User: The target is the citrate lyase acyl carrier protein from Sporomusaceae: MQKLLQPGQAGTVESNDIIITIAPANPGAGIIIELNSPVIKQYGLRITQVIQEALVSQGITDAQVHANDKGALDCTIRARLQTAVQRASAKGGI

The starting design is an 84-residue minibinder: SLLNSEEPVEVSKMGEENIMELIKLAGYDISDEEIKKYIKFDKKKGVYIVPMKLVKMAIEGLKKLRKRLDKEEYNFILSQISLN

Predicted complex (target, then binder):
């Protein structure tokens, strides 16, 4: 189970990538996702679902997420999210 | 390496989805429907059982992301599609 202690960010603003920032939220807030994507109407629900499922699988139930997608593959989204979570869960580098 | 085994790999739903996406990134002209014919779902464990041949094809796709991803991110995806 991961505990978010601070904002953490991963990814790039390049084509076929996504930049994700995750930060702590109050208990009971749920996972709040703000997504920007050039394909938001077609794939926005899918991208949001990928992020939410990845966070839930790590035991995270309350978080603020900002994601700026430039056409990332789902596997890239999952990898960037994992790194962002690790960075947000770091307690002075542990 | 353990990837020389012919044993199928147990993966999560996310791992199965990554495998299918990476096979297509590798350049194989194969549909999700066709790939799924070779994948079985184990209801008792709640995992997908994927033939090693498909895992190796997915690894070919993953290598195309090597320059984009840092080492930990690459290994994270690799762990989801192989070596439970």
């Amino acid at each position: 189970m991961q505990k978010l202690l601070q904002p953490g960010q991963a990814g790039t603003v390049e084509s076929n990538d996504i930049i994700i920032t995750i930060a702590p939220a109050n208990p009971g807030a749920g996972i709040i996702i703000e997504l920007n994507s050039p394909v938001i109407k077609q794939y926005g629900l899918r991208i949001t679902q990928v992020i939410q499922e990845a966070l839930v699988s790590q035991g995270i139930t309350d978080a603020q997420v900002h994601a700026n997608d430039k056409g990332a593959l789902d596997c890239t989204i999952r990898a960037r999210l994992q790194t962002a979570v690790q960075r947000a869960s770091a307690k002075g580098g542990i | 390496s353990l990837l020389n085994s012919e044993e199928p790999v147990e993966v999560s739903k996310m791992g199965e989805e990554n495998i299918m996406e990476l096979i297509k990134l590798a350049g194989y002209d194969i549909s999700d429907e066709e790939i799924k014919k070779y994948i079985k779902f184990d209801k008792k464990k709640g995992v997908y059982i994927v033939p090693m041949k498909l895992v190796k094809m997915a690894i070919e796709g993953l290598k195309k992301l090597r320059k984009r991803l840092d080492k930990e991110e690459y290994n994270f995806i690799l762990s989801q599609i192989s070596l439970n």

Where do they meet?

Model: The site centres on a target helix carrying Asp74, Cys75, Arg78, Ala79, Arg80, Gln82 and Thr83, with Arg46 and the loop residues Asn16 and Leu73 nearby. All structures and changes in binding here are computed predictions, not laboratory measurements.

On the binder's first helix, Glu17 and Asn18 engage target Arg78, while Glu21, Leu22 and Leu25 cover target Leu73 to Cys75. Arg68, on its third helix, reaches the target loop around Asn16. On its fourth, Glu73, Phe76 and Ile77 surround target Ala79. This design is the first baseline, meaning the best so far, against which a step is judged.

User: What happens with Glu17Trp + Glu73Ser?

Model: Predicted binding is far weaker. In the baseline, binder Glu17 forms salt bridges with target Arg46 and Arg78, and binder Glu73 pairs with target Arg80 and hydrogen-bonds to Thr83. The variant cannot be placed reliably. Removing both acids from an arginine-rich site is a plausible cause, though this step cannot separate their effects.

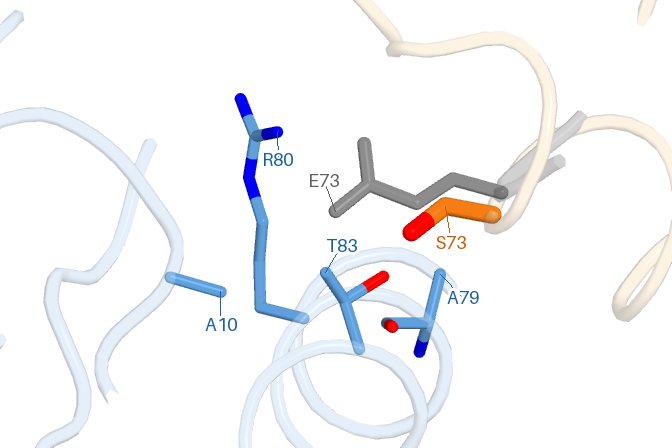
Glu73Ser overlaid on the earlier pose, with the old side chain gray, the new one orange, and target Ala79, Arg80 and Thr83 blue. These views use one predicted model apiece and draw its polar contacts as dashes; only those that persist from model to model count as bonds in the text.

User: And Asn18Tyr + Leu25Ile?

Model: This pair ranks far lower. Binder Asn18 normally rests against target Cys75 and hydrogen-bonds to Arg78, while binder Leu25 meets target Leu73. No dependable complex emerges afterwards. Tyrosine may be too bulky, or the branched isoleucine may suit the helix poorly.

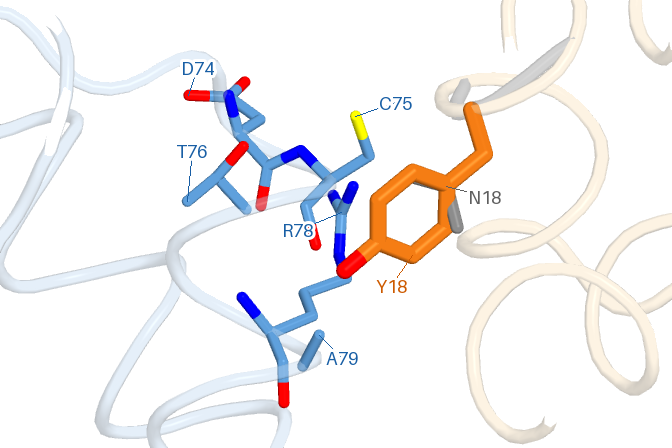
Asn18Tyr overlaid on the earlier pose, near target Asp74, Cys75 and Arg78.

User: What does Gln80Ile do?

Model: It makes predicted binding much weaker, and the binder's placement becomes uncertain. Gln80, on the binder's fourth helix, has no consistent contact with the target, so the contacts do not explain the loss.

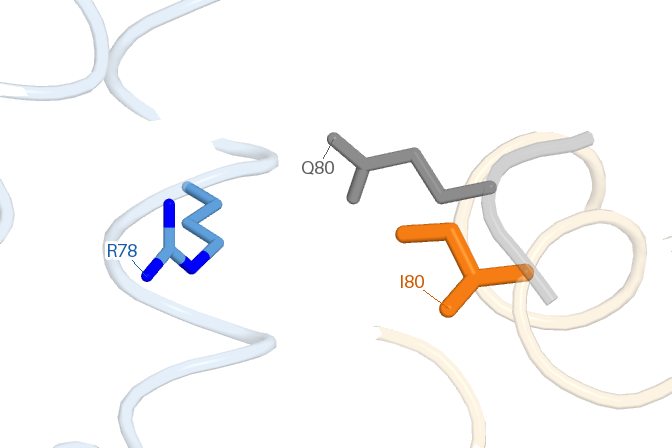
Gln80Ile shown with target Arg78.

User: How about Leu25Phe?

Model: The design ranks higher and becomes the baseline. Leucine at this first-helix position touches only target Leu73, whereas phenylalanine also reaches target Asn16. The broader ring probably covers these loop residues better, apparently enough to outweigh the lost salt bridge between binder Arg68 and target Asp17.

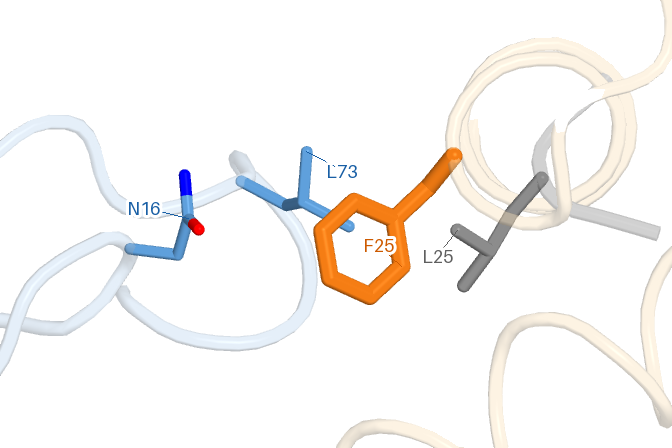
Leu25Phe beside target Asn16 and Leu73.

User: What comes of Glu21Gln?

Model: Predicted binding is about the same, so the baseline keeps Glu21. That glutamate hydrogen-bonds to the backbone of target Asp74 and Cys75, but sits close to Asp74's negative charge. Neutral glutamine bonds to both the backbone and side chain of Asp74, while giving up target Leu73 and Cys75. Binder Arg68 also gains a salt bridge with target Glu14. The gains and losses may cancel.

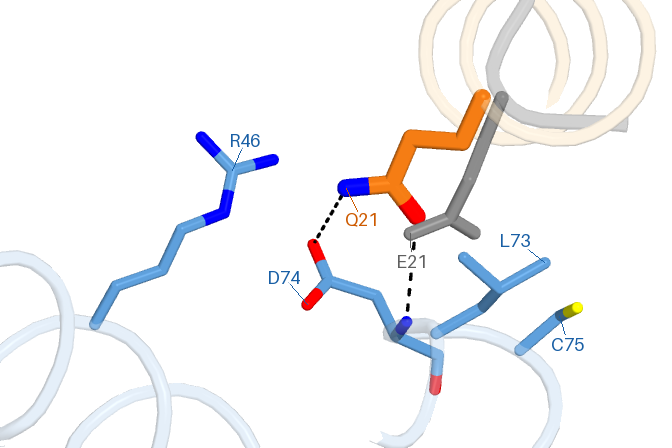
Glu21Gln with target Leu73, Asp74 and Cys75.

User: And Asn18Asp?

Model: It ranks lower. The hydrogen bond to target Arg78 becomes a salt bridge, but the new charge lies near target Asp74. Binder Glu21 loses its packing against Asp74 and its bond to the target Cys75 backbone, and binder Met14 leaves Arg78. Crowded negative charges may cost more than the bridge returns.

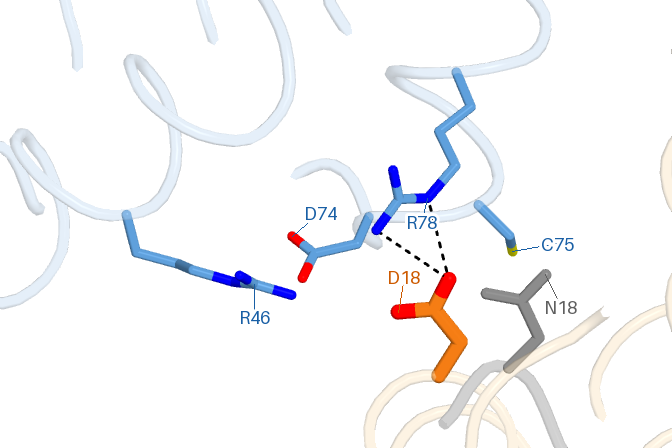
Asn18Asp among target Arg46, Asp74, Cys75 and Arg78.

User: What is the effect of Phe76Trp?

Model: Predicted binding is stronger, and Trp76 joins Phe25 in the baseline. From the binder's fourth helix, either ring lies against target Arg78, Ala79 and Gln82, but tryptophan's ring NH adds a hydrogen bond to Gln82. Binder Asp70 also gains a salt bridge with target Arg87. Adding polar contacts while preserving the packing probably explains the improvement.

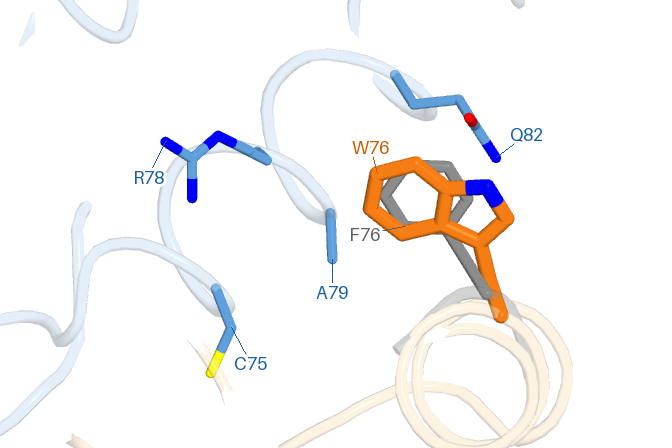
Phe76Trp against target Arg78, Ala79 and Gln82.

User: How does Leu69Thr fare?

Model: It ranks far below the baseline, with no trustworthy bound arrangement. Leu69 sits in a binder loop and only grazes target Thr76 and Arg80, too little to account for the drop. It might instead help shape the turn between the third and fourth helices.

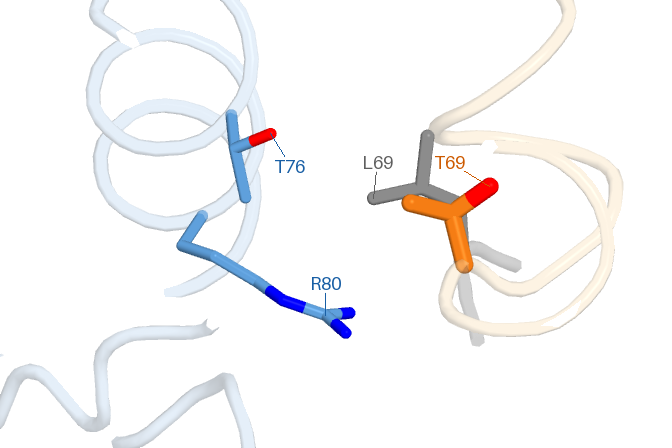
Leu69Thr near target Thr76 and Arg80.

User: What about Phe25Val + Leu65Ile?

Model: Together they give weaker predicted binding. Binder Val25 keeps target Leu73 but falls short of Asn16. On the binder's third helix, Ile65 settles against Leu73, which Leu65 only brushes. Binder Arg68 loses contacts with target Ser15 and Asp17, and binder Asp70 loses its bridge to target Arg87. The missing ring is a reasonable suspect, but neither replacement is tested alone.

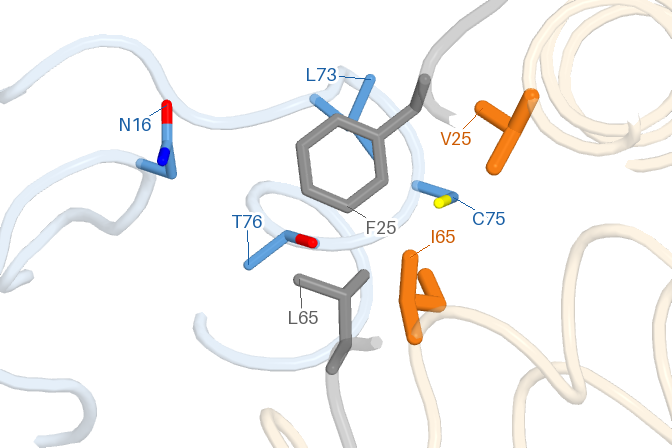
Phe25Val + Leu65Ile with target Asn16, Leu73 and Thr76.

User: And Glu21His?

Model: The variant ranks much lower. Binder Glu21 fits against target Leu73 and Asp74 and bonds to the target backbone, whereas with histidine the docking is unresolved. A shorter, stiffer side chain may be unable to reproduce those hydrogen bonds.

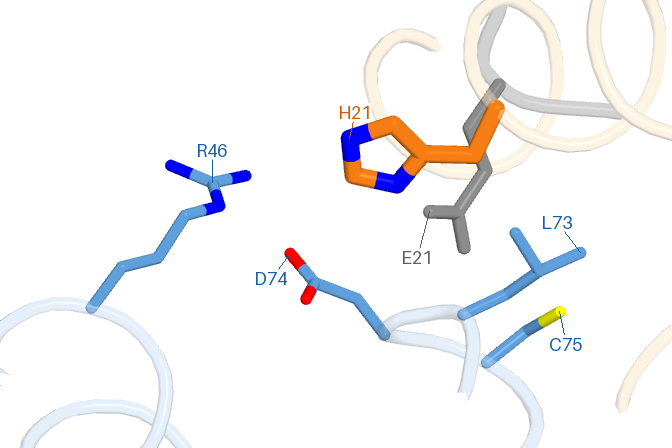
Glu21His beside target Leu73, Asp74 and Cys75.

User: What follows from Met14Glu + Trp76Phe?

Model: Predicted binding is far weaker. In a binder loop, Glu14 retains methionine's contact with target Arg78 and adds a salt bridge. Binder Phe76 keeps the ring packing but cannot hydrogen-bond to target Gln82. Undoing the tryptophan gain probably explains part of the fall, and its size suggests that the glutamate also costs something despite its bridge.

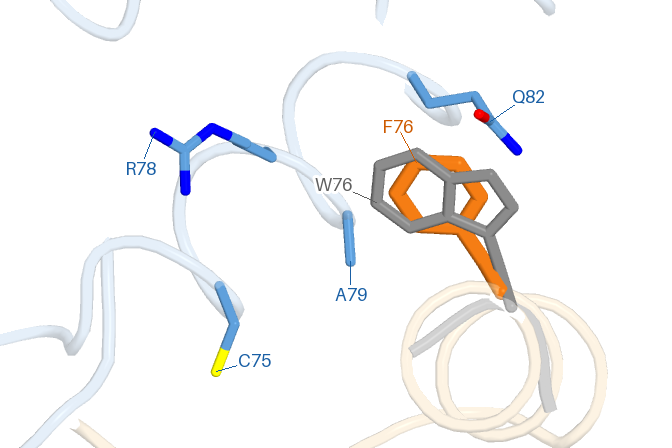
Trp76Phe with target Arg78, Ala79 and Gln82.

User: And Met14Asp + Trp76Asn, at the same positions?

Model: This step also ranks far lower. Binder Asp14 hardly reaches target Arg78, and binder Asn76 only skims target Gln82, leaving the patch under the tryptophan uncovered. Binder Asp70 loses its bridge to target Arg87, and binder Glu73 its packing against target Arg80. Both new side chains seem too short, though their shares of the loss are unknown.

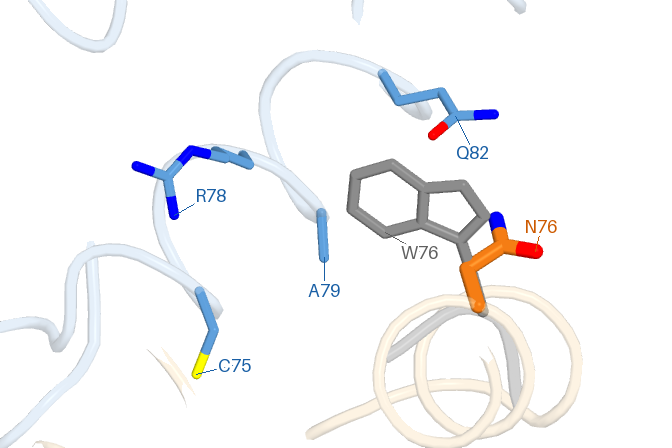
Trp76Asn with target Arg78, Ala79 and Gln82.

User: What does Glu17Gly change?

Model: The ranking is essentially unchanged, and Glu17 stays. Glycine gives up the salt bridges from the binder's first helix to target Arg46 and Arg78 and makes no lasting contact of its own. Those bridges appear dispensable, perhaps because exposed charges interact about as well with water.

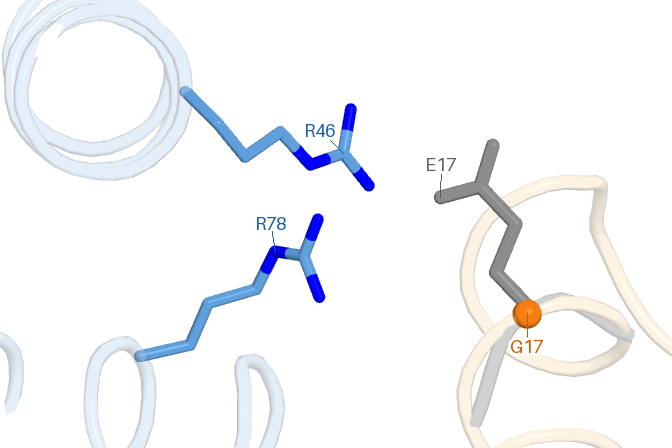
Glu17Gly near target Arg46 and Arg78.

User: How about Glu73Leu?

Model: Predicted binding becomes much weaker, and no reliable complex is found. Binder Glu73 lies against target Ala79 and Arg80, pairs with Arg80's charge and hydrogen-bonds to target Thr83. Leucine offers similar bulk but neither polar interaction. Since binder Glu17 seems expendable, losing Glu73 may well have contributed heavily in the first step too.

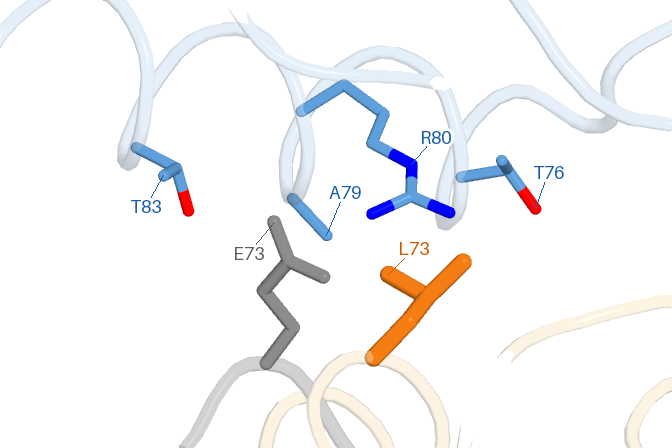
Glu73Leu among target Ala79, Arg80 and Thr83.

User: And Phe25Gln?

Model: It ranks far lower, leaving the binding position in doubt. The binder's phenylalanine spans target Asn16 and Leu73, and a flexible polar amide is probably a poor substitute against the leucine's hydrophobic surface.

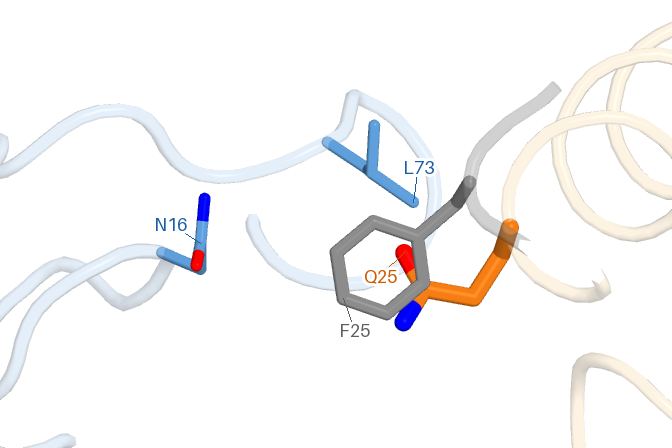
Phe25Gln beside target Asn16 and Leu73.

User: What happens with Asn18Asp + Glu21Gln?

Model: Predicted binding is stronger, and both replacements enter the baseline. Binder Asp18 trades a hydrogen bond for a salt bridge with target Arg78, though it still lies near target Asp74. Binder Gln21 now hydrogen-bonds to the Asp74 side chain in place of presenting a like charge. Binder Leu22 gains contact with target Leu73, while binder Met14 and Glu17 let go of Arg78.

Singly, on the baseline before Trp76, Asn18Asp ranks lower and Glu21Gln is neutral. A likely reading is that removing the charge at binder position 21 makes one at position 18 affordable.

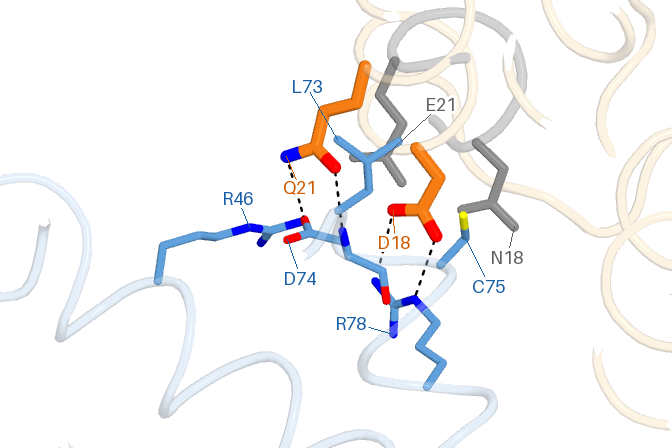
Asn18Asp + Glu21Gln with target Leu73, Asp74, Cys75 and Arg78.

User: What does Leu69Phe do?

Model: The design ranks much lower. Where the binder's leucine makes only glancing contact, phenylalanine presses against target Thr76, Ala79 and Arg80, and binder Glu73 loses its contact with Ala79. The ring may intrude on that neighbour. Because the smaller threonine also fares badly, the loop may depend on leucine's particular shape.

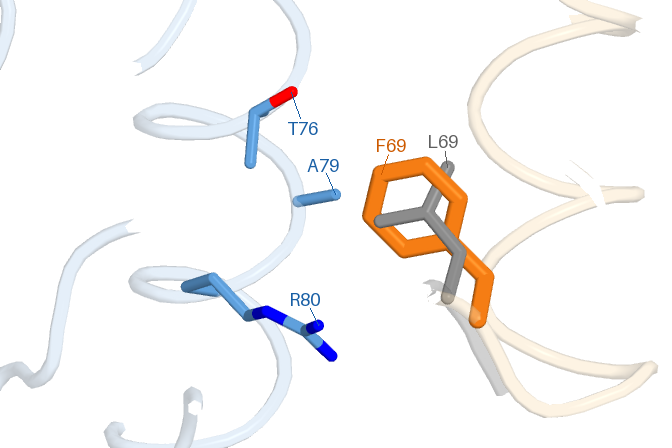
Leu69Phe near target Thr76, Ala79 and Arg80.

User: And Gln21Trp?

Model: Predicted binding is far weaker. Tryptophan abandons glutamine's hydrogen bonds to target Asp74 and lies against target Asn16 and Leu73, while binder Phe25 loses Asn16. Binder Met14 and Asp18 find new contacts, but Asp18 loses its bridge to target Arg78 and binder Leu22 leaves target Cys75. The large ring seems to push the first helix out of position.

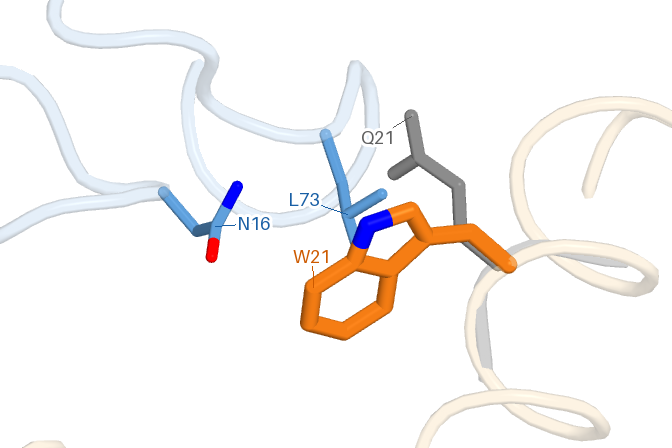
Gln21Trp with target Asn16 and Leu73, the old binder overlaid on the new pose.

User: Which design is best overall?

Model: The one carrying Asn18Asp + Glu21Gln + Leu25Phe + Phe76Trp ranks far higher than the start and has a confidently predicted interface. Its sequence is: SLLNSEEPVEVSKMGEEDIMQLIKFAGYDISDEEIKKYIKFDKKKGVYIVPMKLVKMAIEGLKKLRKRLDKEEYNWILSQISLN

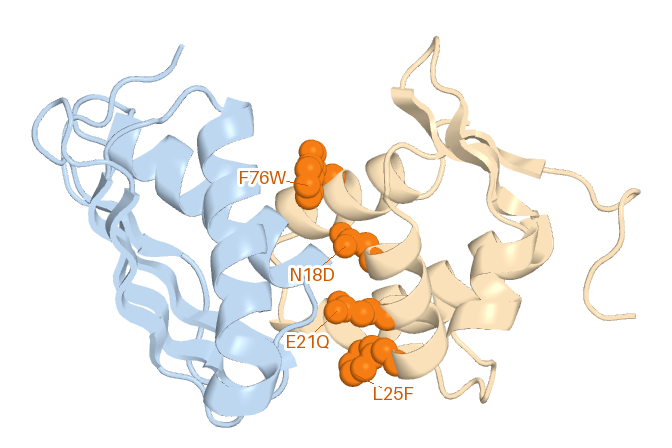
The whole final complex, with the target pale blue, the binder pale orange, and side chains that differ from the start as orange spheres.

User: So what does this target want from a binder?

Model: The predictions favor aromatic rings at two binder positions: phenylalanine at 25 across target Asn16 and Leu73, and tryptophan at 76 over target Arg78 and Ala79, hydrogen-bonded to Gln82. They also favor glutamate at binder position 73, facing target Arg80 and Thr83. Near target Asp74, the preferred arrangement is aspartate at binder position 18, paired with target Arg78, together with neutral glutamine at 21.

Binder Leu22 and Ile77 supply hydrophobic contact around target Cys75, and binder Arg68 and Asp70 add polar contacts, though none of these is varied. The salt bridges of binder Glu17 appear optional.

In the binder, the predictions argue against acids at both 18 and 21, rings at 21, and small or polar side chains at 25 and probably 76. They also favor leaving Leu69 and Gln80 alone, although neither makes much contact with the target.